Scientist: A tryptophan sits in a helix at the binding site of this NIPSNAP family protein from Acidobacteriota. The target sequence is MSRTVTRMSVGAALLLTGYFIGQASTREVVMAQQQTGTRVFELRTYTVPDATQLDMLNARFRDHTRRIFDRHGMTSIGYWTPIDTPNTLIYILAHPSQEEAKKHWAEFNADPEWQKVRTETREKGLTGVKTESRFLQPTDYSAIK

The starting design, a 63-residue minibinder, is QMSLAEMYREYYAAFMDYLEEEARRGASSATGASLSANGNVVFSEDDVEAAFERFMRRLRQQQ

Backbone model:
């Protein structure tokens, strides 16, 4: 009589312990993965009216914009021109989060060096820049996260 | 009186939300913001300063 009740009690305790341990381990793994791989990425597409303005846009990024991005926590991942579409620049930034990206863009646009560079390049004829942006979450298999 | 830099720091995020809302509403002529063929918002760099001044005027009128 007493042995049977004791065995049932021990069995139930082991099942509950395993259940809670399993849940805690799963939550910690998920939170760790989120903490280590939770940068957001921003895909930006710039278009200009002609090849002269594309050269000026490239020079502005090469000589000024990348450094200003870096100073505001906006990390350059890469810069590309499409093979099949002229007068277009595509680049990707990494940000700590979408909320931080909003703050970093505000700081970037308020930056006196950026304001000066934008004004000077506009005066030289870089006047047709159009920008498009979308935010991306990396997949768990992405090499860049 | 706030400088342009101070206004950008304080209001740029709200301004970008406004531009997106206006583009989705089809009000591109007022802001220079429109929708791409893929439905993403497109902004003109040259129009940003004038659009921001209009946004700030609208915001002050709501006070």
């Amino acid at each position: 009589m007493s042995r049977t009740v004791t065995r049932m009690s021990v069995g139930a305790a082991l099942l509950l312990t395993g259940y809670f341990i399993g849940q805690a381990s799963t939550r910690e793994v998920v939170m760790a993965q989120q903490q280590t791989g939770t940068r957001v990425f921003e895909l930006r597409t710039y278009t200009v009216p002609d090849a002269t303005q594309l050269d000026m846009l490239n020079a502005r990024f090469r000589d000024h914009t990348r450094r200003i991005f870096d100073r505001h926590g906006m990390t350059s991942i890469g810069y590309w021109t499409p093979i099949d579409t002229p007068n277009t620049l595509i680049y990707i930034l990494a940000h700590p989060s979408q909320e931080e990206a909003k703050k970093h863009w505000a700081e970037f646009n308020a930056d006196p060096e950026w304001q000066k560079v934008r004004t000077e390049t506009r005066e030289k004829g870089l006047t047709g820049v159009k920008t498009e942006s979308r935010f991306l979450q990396p997949t768990d298999y992405s090499a860049i996260k | 009186q706030m400088s342009l830099a101070e206004m950008y720091r304080e209001y740029y995020a709200a301004f970008m939300d406004y531009l997106e809302e206006e583009a989705r509403r089809g009000a591109s002529s007022a802001t220079g913001a429109s929708l791409s063929a893929n439905g993403n918002v497109v902004f003109s760099e040259d129009d940003v300063e004038a659009a921001f001044e209009r946004f700030m005027r609208r915001l002050r009128q709501q006070q």

How do they meet?

Colleague: That tryptophan is Trp105. The binder's first helix lies against it and the target's Ala106, Asn109 and Ala110. The binder's second strand pairs with the target strand at Thr131, and its second helix begins near the target's Arg60 and Arg118. These structures are models, so every effect on binding is a prediction, not a measurement.

Scientist: I'm thinking about A5K, N40V and V41R together. Worth it?

Colleague: Probably not; binding is predicted to fall steeply. Binder Ala5, in the first helix, rests on target Ala110, while Asn40, in the second strand, hydrogen-bonds to target Glu132. Valine cannot make that bond, and long cations at 5 and neighboring 41 may fit poorly. No reliable pose emerges, so the cause stays open.

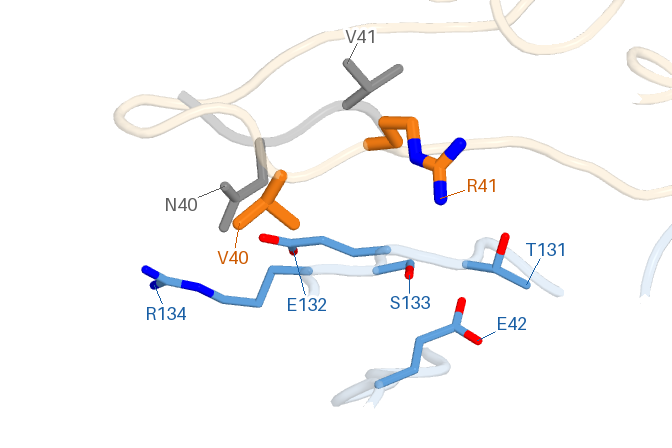
V41R and N40V overlaid on the earlier pose near Thr131, Glu132 and Arg134, with old side chains gray, new ones orange and target residues blue. These views use one predicted model apiece and draw its polar contacts as dashes; the description keeps to bonds found in a majority of the models.

Scientist: True or false: the E49Q candidate binds less tightly than the reference, our best design so far.

Colleague: False; predicted binding is roughly equal. Glu49, in the binder's second helix, only grazes target Arg118. In a shifted pose, glutamine packs there and hydrogen-bonds to Asn109. Binder Tyr8 reaches Gln115, but Glu45 stops packing on Arg118, so gains and losses may cancel. The reference stays.

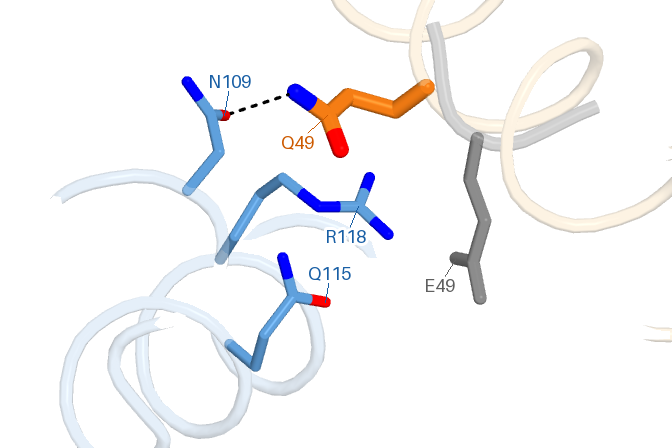
E49Q near Asn109, Gln115 and Arg118, with the old binder overlaid on the new pose.

Scientist: Can you tell me whether Y12L damages the interface?

Colleague: Yes, predicted binding suffers badly. Tyr12, in the binder's first helix, packs against target Trp105, Ala106 and Asn109 and hydrogen-bonds to the last. With leucine, no dependable pose remains. Presumably its shorter, branched side chain cannot cover that surface as the ring does.

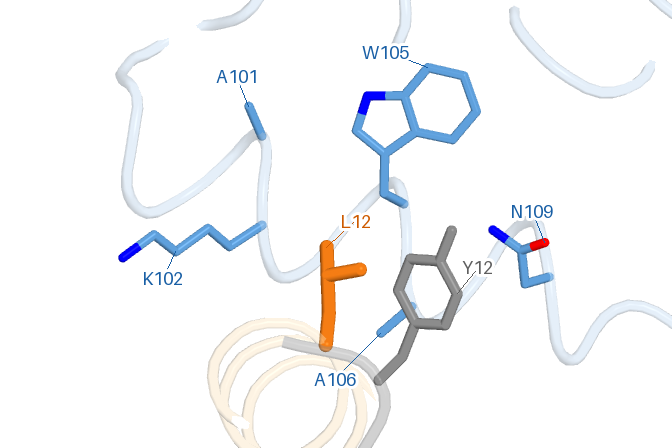
Y12L overlaid on the earlier pose beside Trp105, Ala106 and Asn109.

Scientist: Would you keep or drop a candidate with R9F, Y12I and V42K?

Colleague: Drop it; modeled binding is far weaker. It replaces binder Arg9, which lies on target Ala110, strand residue Val42, which lies on Glu132, and Tyr12. The pose becomes uncertain. Losing the ring might suffice, judging by Y12L, but the other changes could contribute.

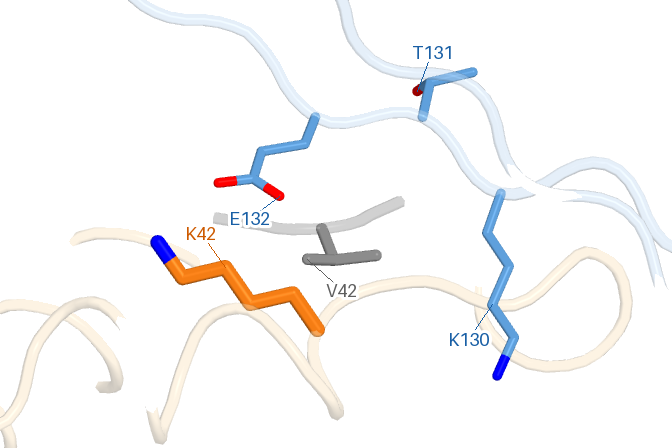
V42K overlaid on the earlier pose near Lys130, Thr131 and Glu132.

Scientist: So if I introduce R25A, N40R and E49D, does binding go down?

Colleague: No, it is predicted to go up, and this becomes the reference. Binder Arg40 replaces asparagine's hydrogen bond to target Glu132 with a salt bridge, despite approaching the like-charged Arg134. Asp49 forms a salt bridge with Arg118, which glutamate only brushed. The pose shifts, and binder Asp46 now packs on Arg122. First-helix position 25 makes no lasting contact either way. Charge pairing plausibly explains the gain, though no change is isolated.

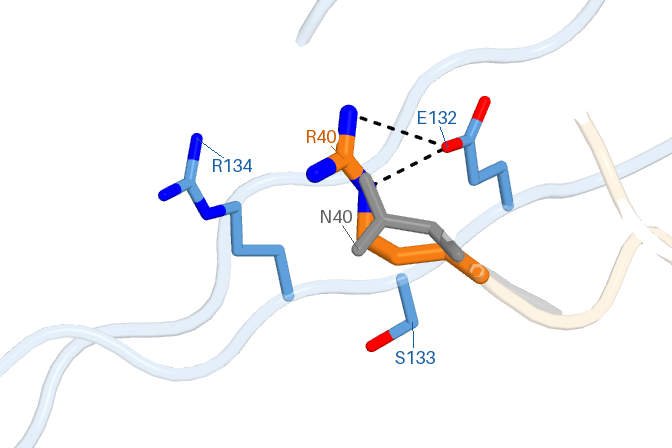
N40R beside Glu132, Ser133 and Arg134.

Scientist: Should I expect V41D, D46T and V48Q to leave binding intact, or change it?

Colleague: Change it, much for the worse, according to the prediction. Asp46, early in the binder's second helix, has a salt bridge to target Arg122; threonine instead hydrogen-bonds to the Thr127 backbone. Position 41 stays marginal. Gln48, leaving a faint Arg118 contact, bonds to Asn109, and Asp49 picks up Arg122, yet these apparently fail to compensate. The reference stands.

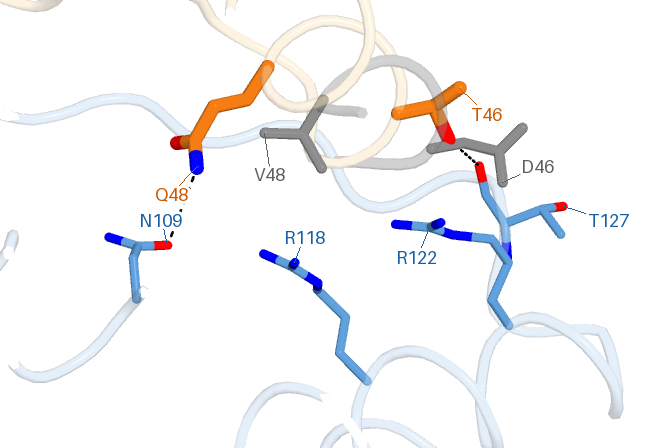
D46T and V48Q with Asn109, Arg118, Arg122 and Thr127.

Scientist: Is F43V worth making?

Colleague: Not for binding; no change is expected, so phenylalanine stays. This residue in the binder's second strand hydrogen-bonds to target Thr131 backbone to backbone. Valine does the same, which suggests the ring adds little.

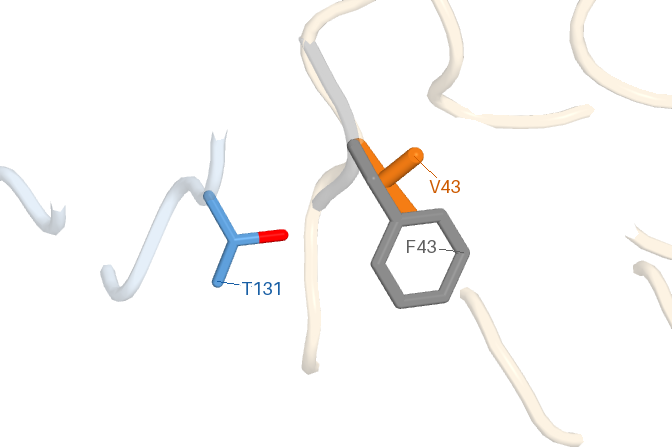
F43V opposite Thr131.

Scientist: True or false: combining V42A, F43Q and D46S weakens binding.

Colleague: True, and the predicted loss is large. Binder Val42, which in this reference packs on target Lys130, becomes an alanine touching Glu132. Gln43 preserves the strand pairing. Ser46 gives up the Arg122 salt bridge for the Thr127 backbone, as threonine did. That recurring loss is suspicious, but unproven as the cause.

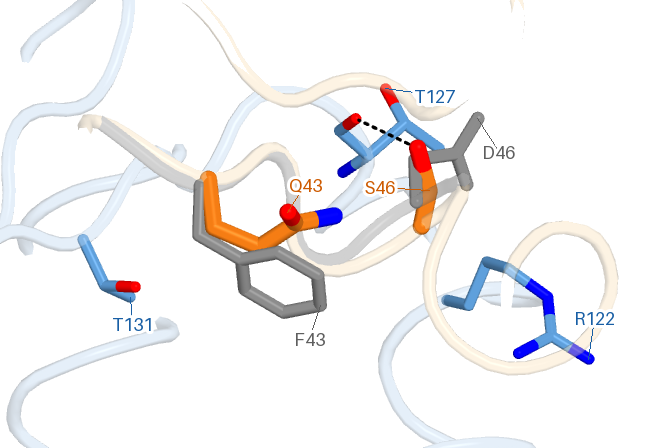
D46S and F43Q near Arg122, Thr127 and Thr131.

Scientist: Does S28A harm the interface?

Colleague: No, binding is expected to hold. Position 28 lies in a binder loop, where neither residue keeps contact with the target. The reference retains serine.

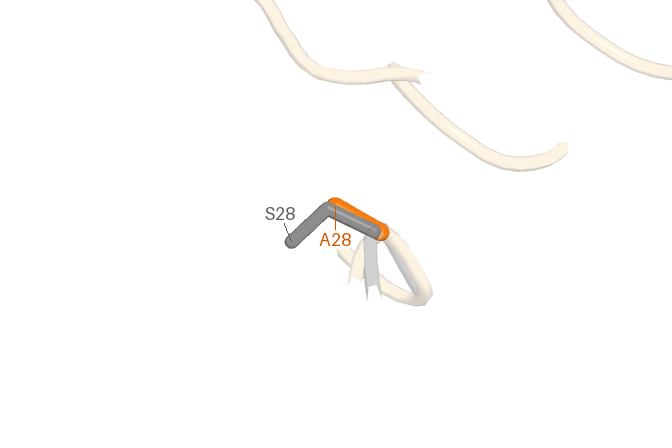
S28A, with no target residue close enough to draw.

Scientist: Keep or drop S3T, S36N and V48Y?

Colleague: Keep them; predicted binding improves, giving a new reference. In the binder's first strand, Ser36 has come to only skim target Glu132, whereas the longer asparagine hydrogen-bonds to it. Tyr48 lightly touches Thr131 as well as Arg118, and position 3, in the opening loop, stays clear. The amide bond may help, but the pose also moves, and credit cannot be divided.

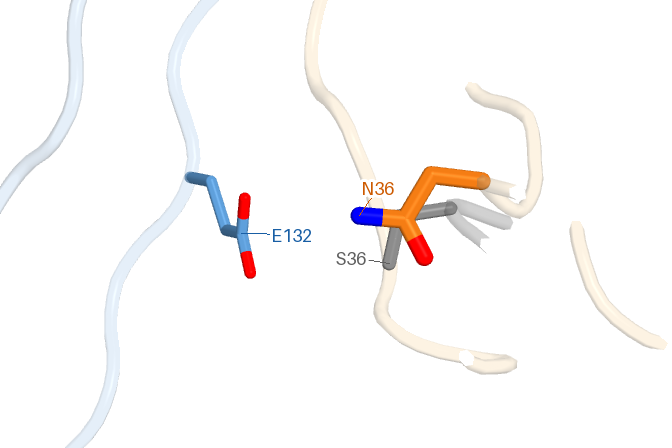
S36N beside Glu132.

Scientist: If I put F43L, E53L and R60Q into the binder, does binding go down?

Colleague: Yes, it drops in the prediction, so they are left out. Leu43 retains the backbone bond to target Thr131, and binder Tyr48 even gains packing on Asn109. Positions 53 and 60, in the second helix, have no steady target contact before or after. The contacts don't explain this loss.

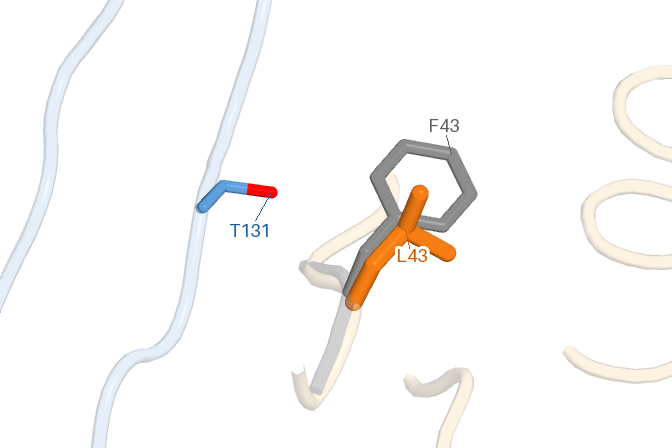
F43L opposite Thr131.

Scientist: Would Q1K, F43Y and D46E leave binding intact?

Colleague: No, expect weaker binding; the reference stays. The binder's first residue remains off the interface, and Tyr43 still pairs with target Thr131. Glu46 keeps its charge and the Thr127 packing, yet loses Arg122. Perhaps the extra methylene misplaces the carboxylate, making length matter alongside charge.

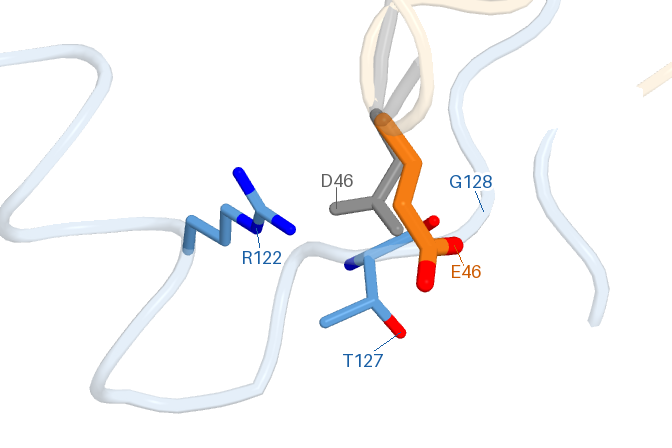
D46E near Arg122, Thr127 and Gly128.

Scientist: I'm considering F43K. Worth it?

Colleague: Not for binding, which is predicted to stay level, so it isn't adopted. Even lysine maintains the backbone bond to target Thr131. Together with valine, that suggests the position tolerates quite different side chains.

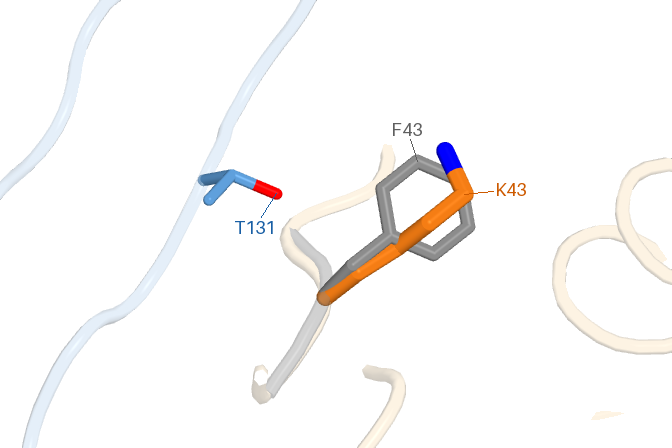
F43K opposite Thr131.

Scientist: True or false: the candidate with R9I, F43L and E45M binds less tightly than the reference.

Colleague: True, far less tightly in the prediction. Glu45, at the start of the binder's second helix, forms a salt bridge with target Arg60, packs on Arg118 and Val129, and bonds to the Val129 backbone. Methionine cannot pair charges, a plausible reason no convincing pose appears. However, Arg9 on Ala110 and the strand's Phe43 are replaced too.

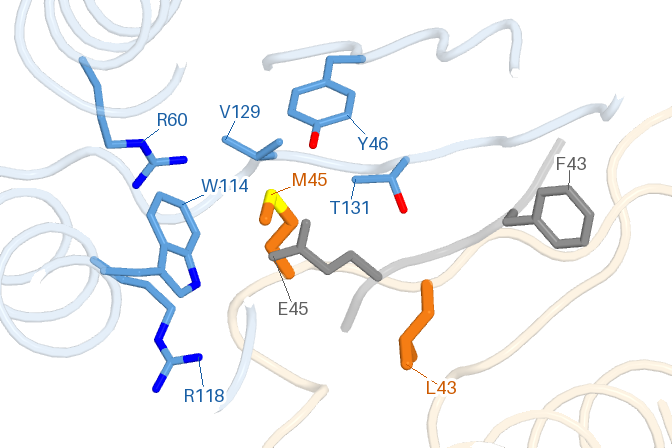
E45M and F43L overlaid on the earlier pose near Arg60, Arg118, Val129 and Thr131.

Scientist: Can you say whether A5E, R9K and Y12M damage the interface?

Colleague: Yes, modeled binding suffers greatly. All sit in the binder's first helix, and the pose shifts. Glu5 loses target Ala110, Lys9 moves from it to Glu107, and Met12 picks it up while losing Trp105 and the Asn109 hydrogen bond. Binder Met16 reaches Trp105 and Asp17 pairs with Lys102, but Tyr8 leaves Asn109 and Asp46 stops packing on Arg122. The original helix placement seems preferable.

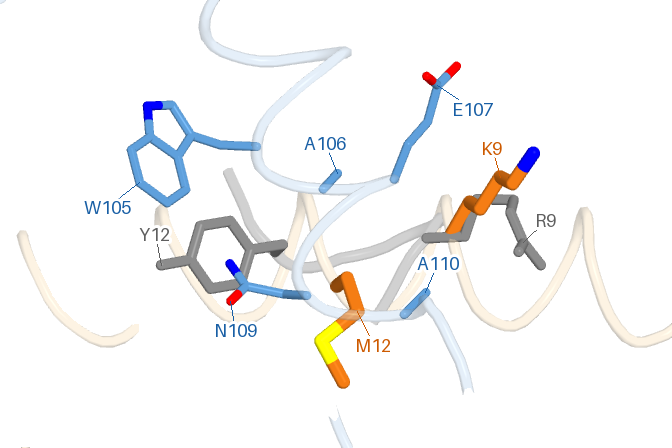
Y12M and R9K with Trp105, Ala106, Glu107, Asn109 and Ala110.

Scientist: Would you keep Y12R, F43H and R57V?

Colleague: Drop them; computed binding declines. Binder Arg12 preserves packing on target Trp105 and Ala106 and the hydrogen bond to Asn109, but no longer packs on that asparagine. Its flat guanidinium group may partly imitate the ring. His43 keeps the strand pairing, and second-helix position 57 stays off the target. No single change can be blamed.

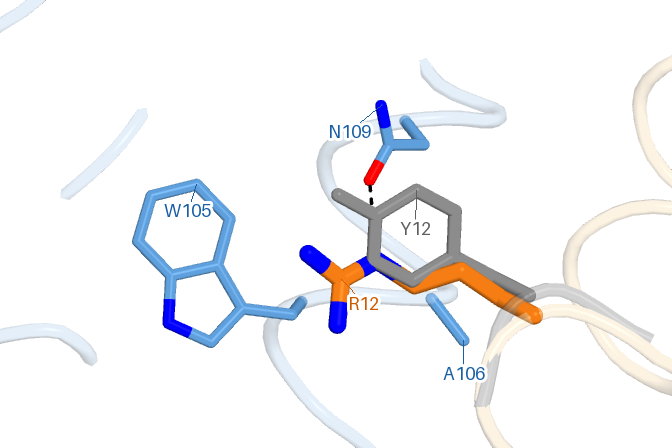
Y12R beside Trp105, Ala106 and Asn109.

Scientist: So does F52M lower binding?

Colleague: No, predicted binding rises, making this the reference. Neither residue at this position in the binder's second helix holds a target contact, and Tyr12 actually loses its hydrogen bond to target Asn109. The contacts don't account for the gain; altered packing within the binder is only a guess.

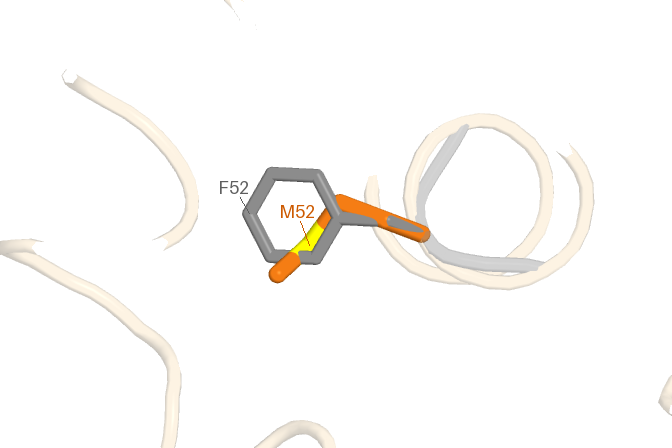
F52M, with no target residue near enough to show.

Scientist: Should I expect R9N, G32A and E45R to preserve binding, or change it?

Colleague: Change it, with a steep predicted fall and no trustworthy pose. Binder Arg45 would put a positive charge near target Arg60 and Arg118, probably causing repulsion. But Arg9, on Ala110, and loop residue Gly32, grazing Lys130, also change and may share responsibility.

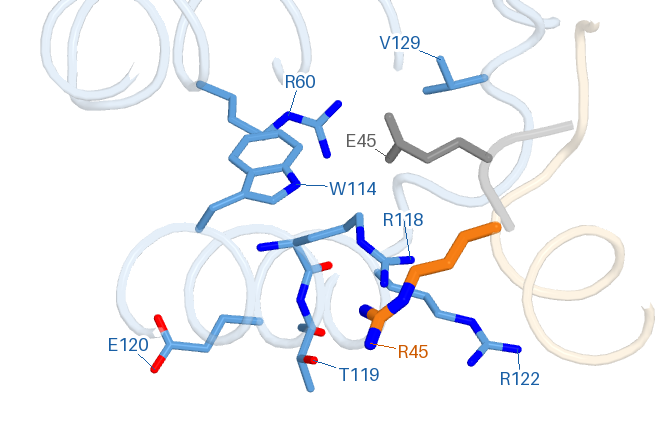
E45R overlaid on the earlier pose near Arg60, Trp114, Arg118 and Val129.

Scientist: Which design comes out best overall?

Colleague: The one carrying S3T, R25A, S36N, N40R, V48Y, E49D and F52M. Its modeled interface is confident, and its predicted binding far exceeds the start's. Its sequence is QMTLAEMYREYYAAFMDYLEEEARAGASSATGASLNANGRVVFSEDDYDAAMERFMRRLRQQQ

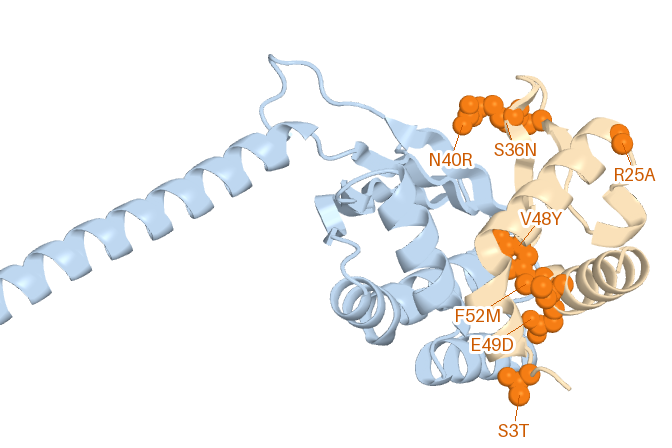
The final complex, with the target pale blue, the binder pale orange and side chains differing from the start as orange spheres.

Scientist: What does this target want from a binder?

Colleague: The predictions favor tyrosine at binder position 12, against target Trp105, Ala106 and Asn109, apparently more for packing than for its hydrogen bond. Ala5, Tyr8 and Arg9 flank it, resting on Ala110.

Along the strands, they favor Asn36 and Arg40 as partners for target Glu132, with Val42 and Ser44 against Lys130. Position 43 supplies a backbone bond to Thr131, and its side chain has some freedom.

In the second helix, they favor acids facing the target's arginines: Glu45 for Arg60, Asp46 for Arg122 and Asp49 for Arg118. Methionine is preferred at 52, for reasons unclear.

They argue against leucine at 12 and, less certainly because those changes come in combinations, against other substitutes there, losing the acid at 45, or replacing Asp46, even with glutamate.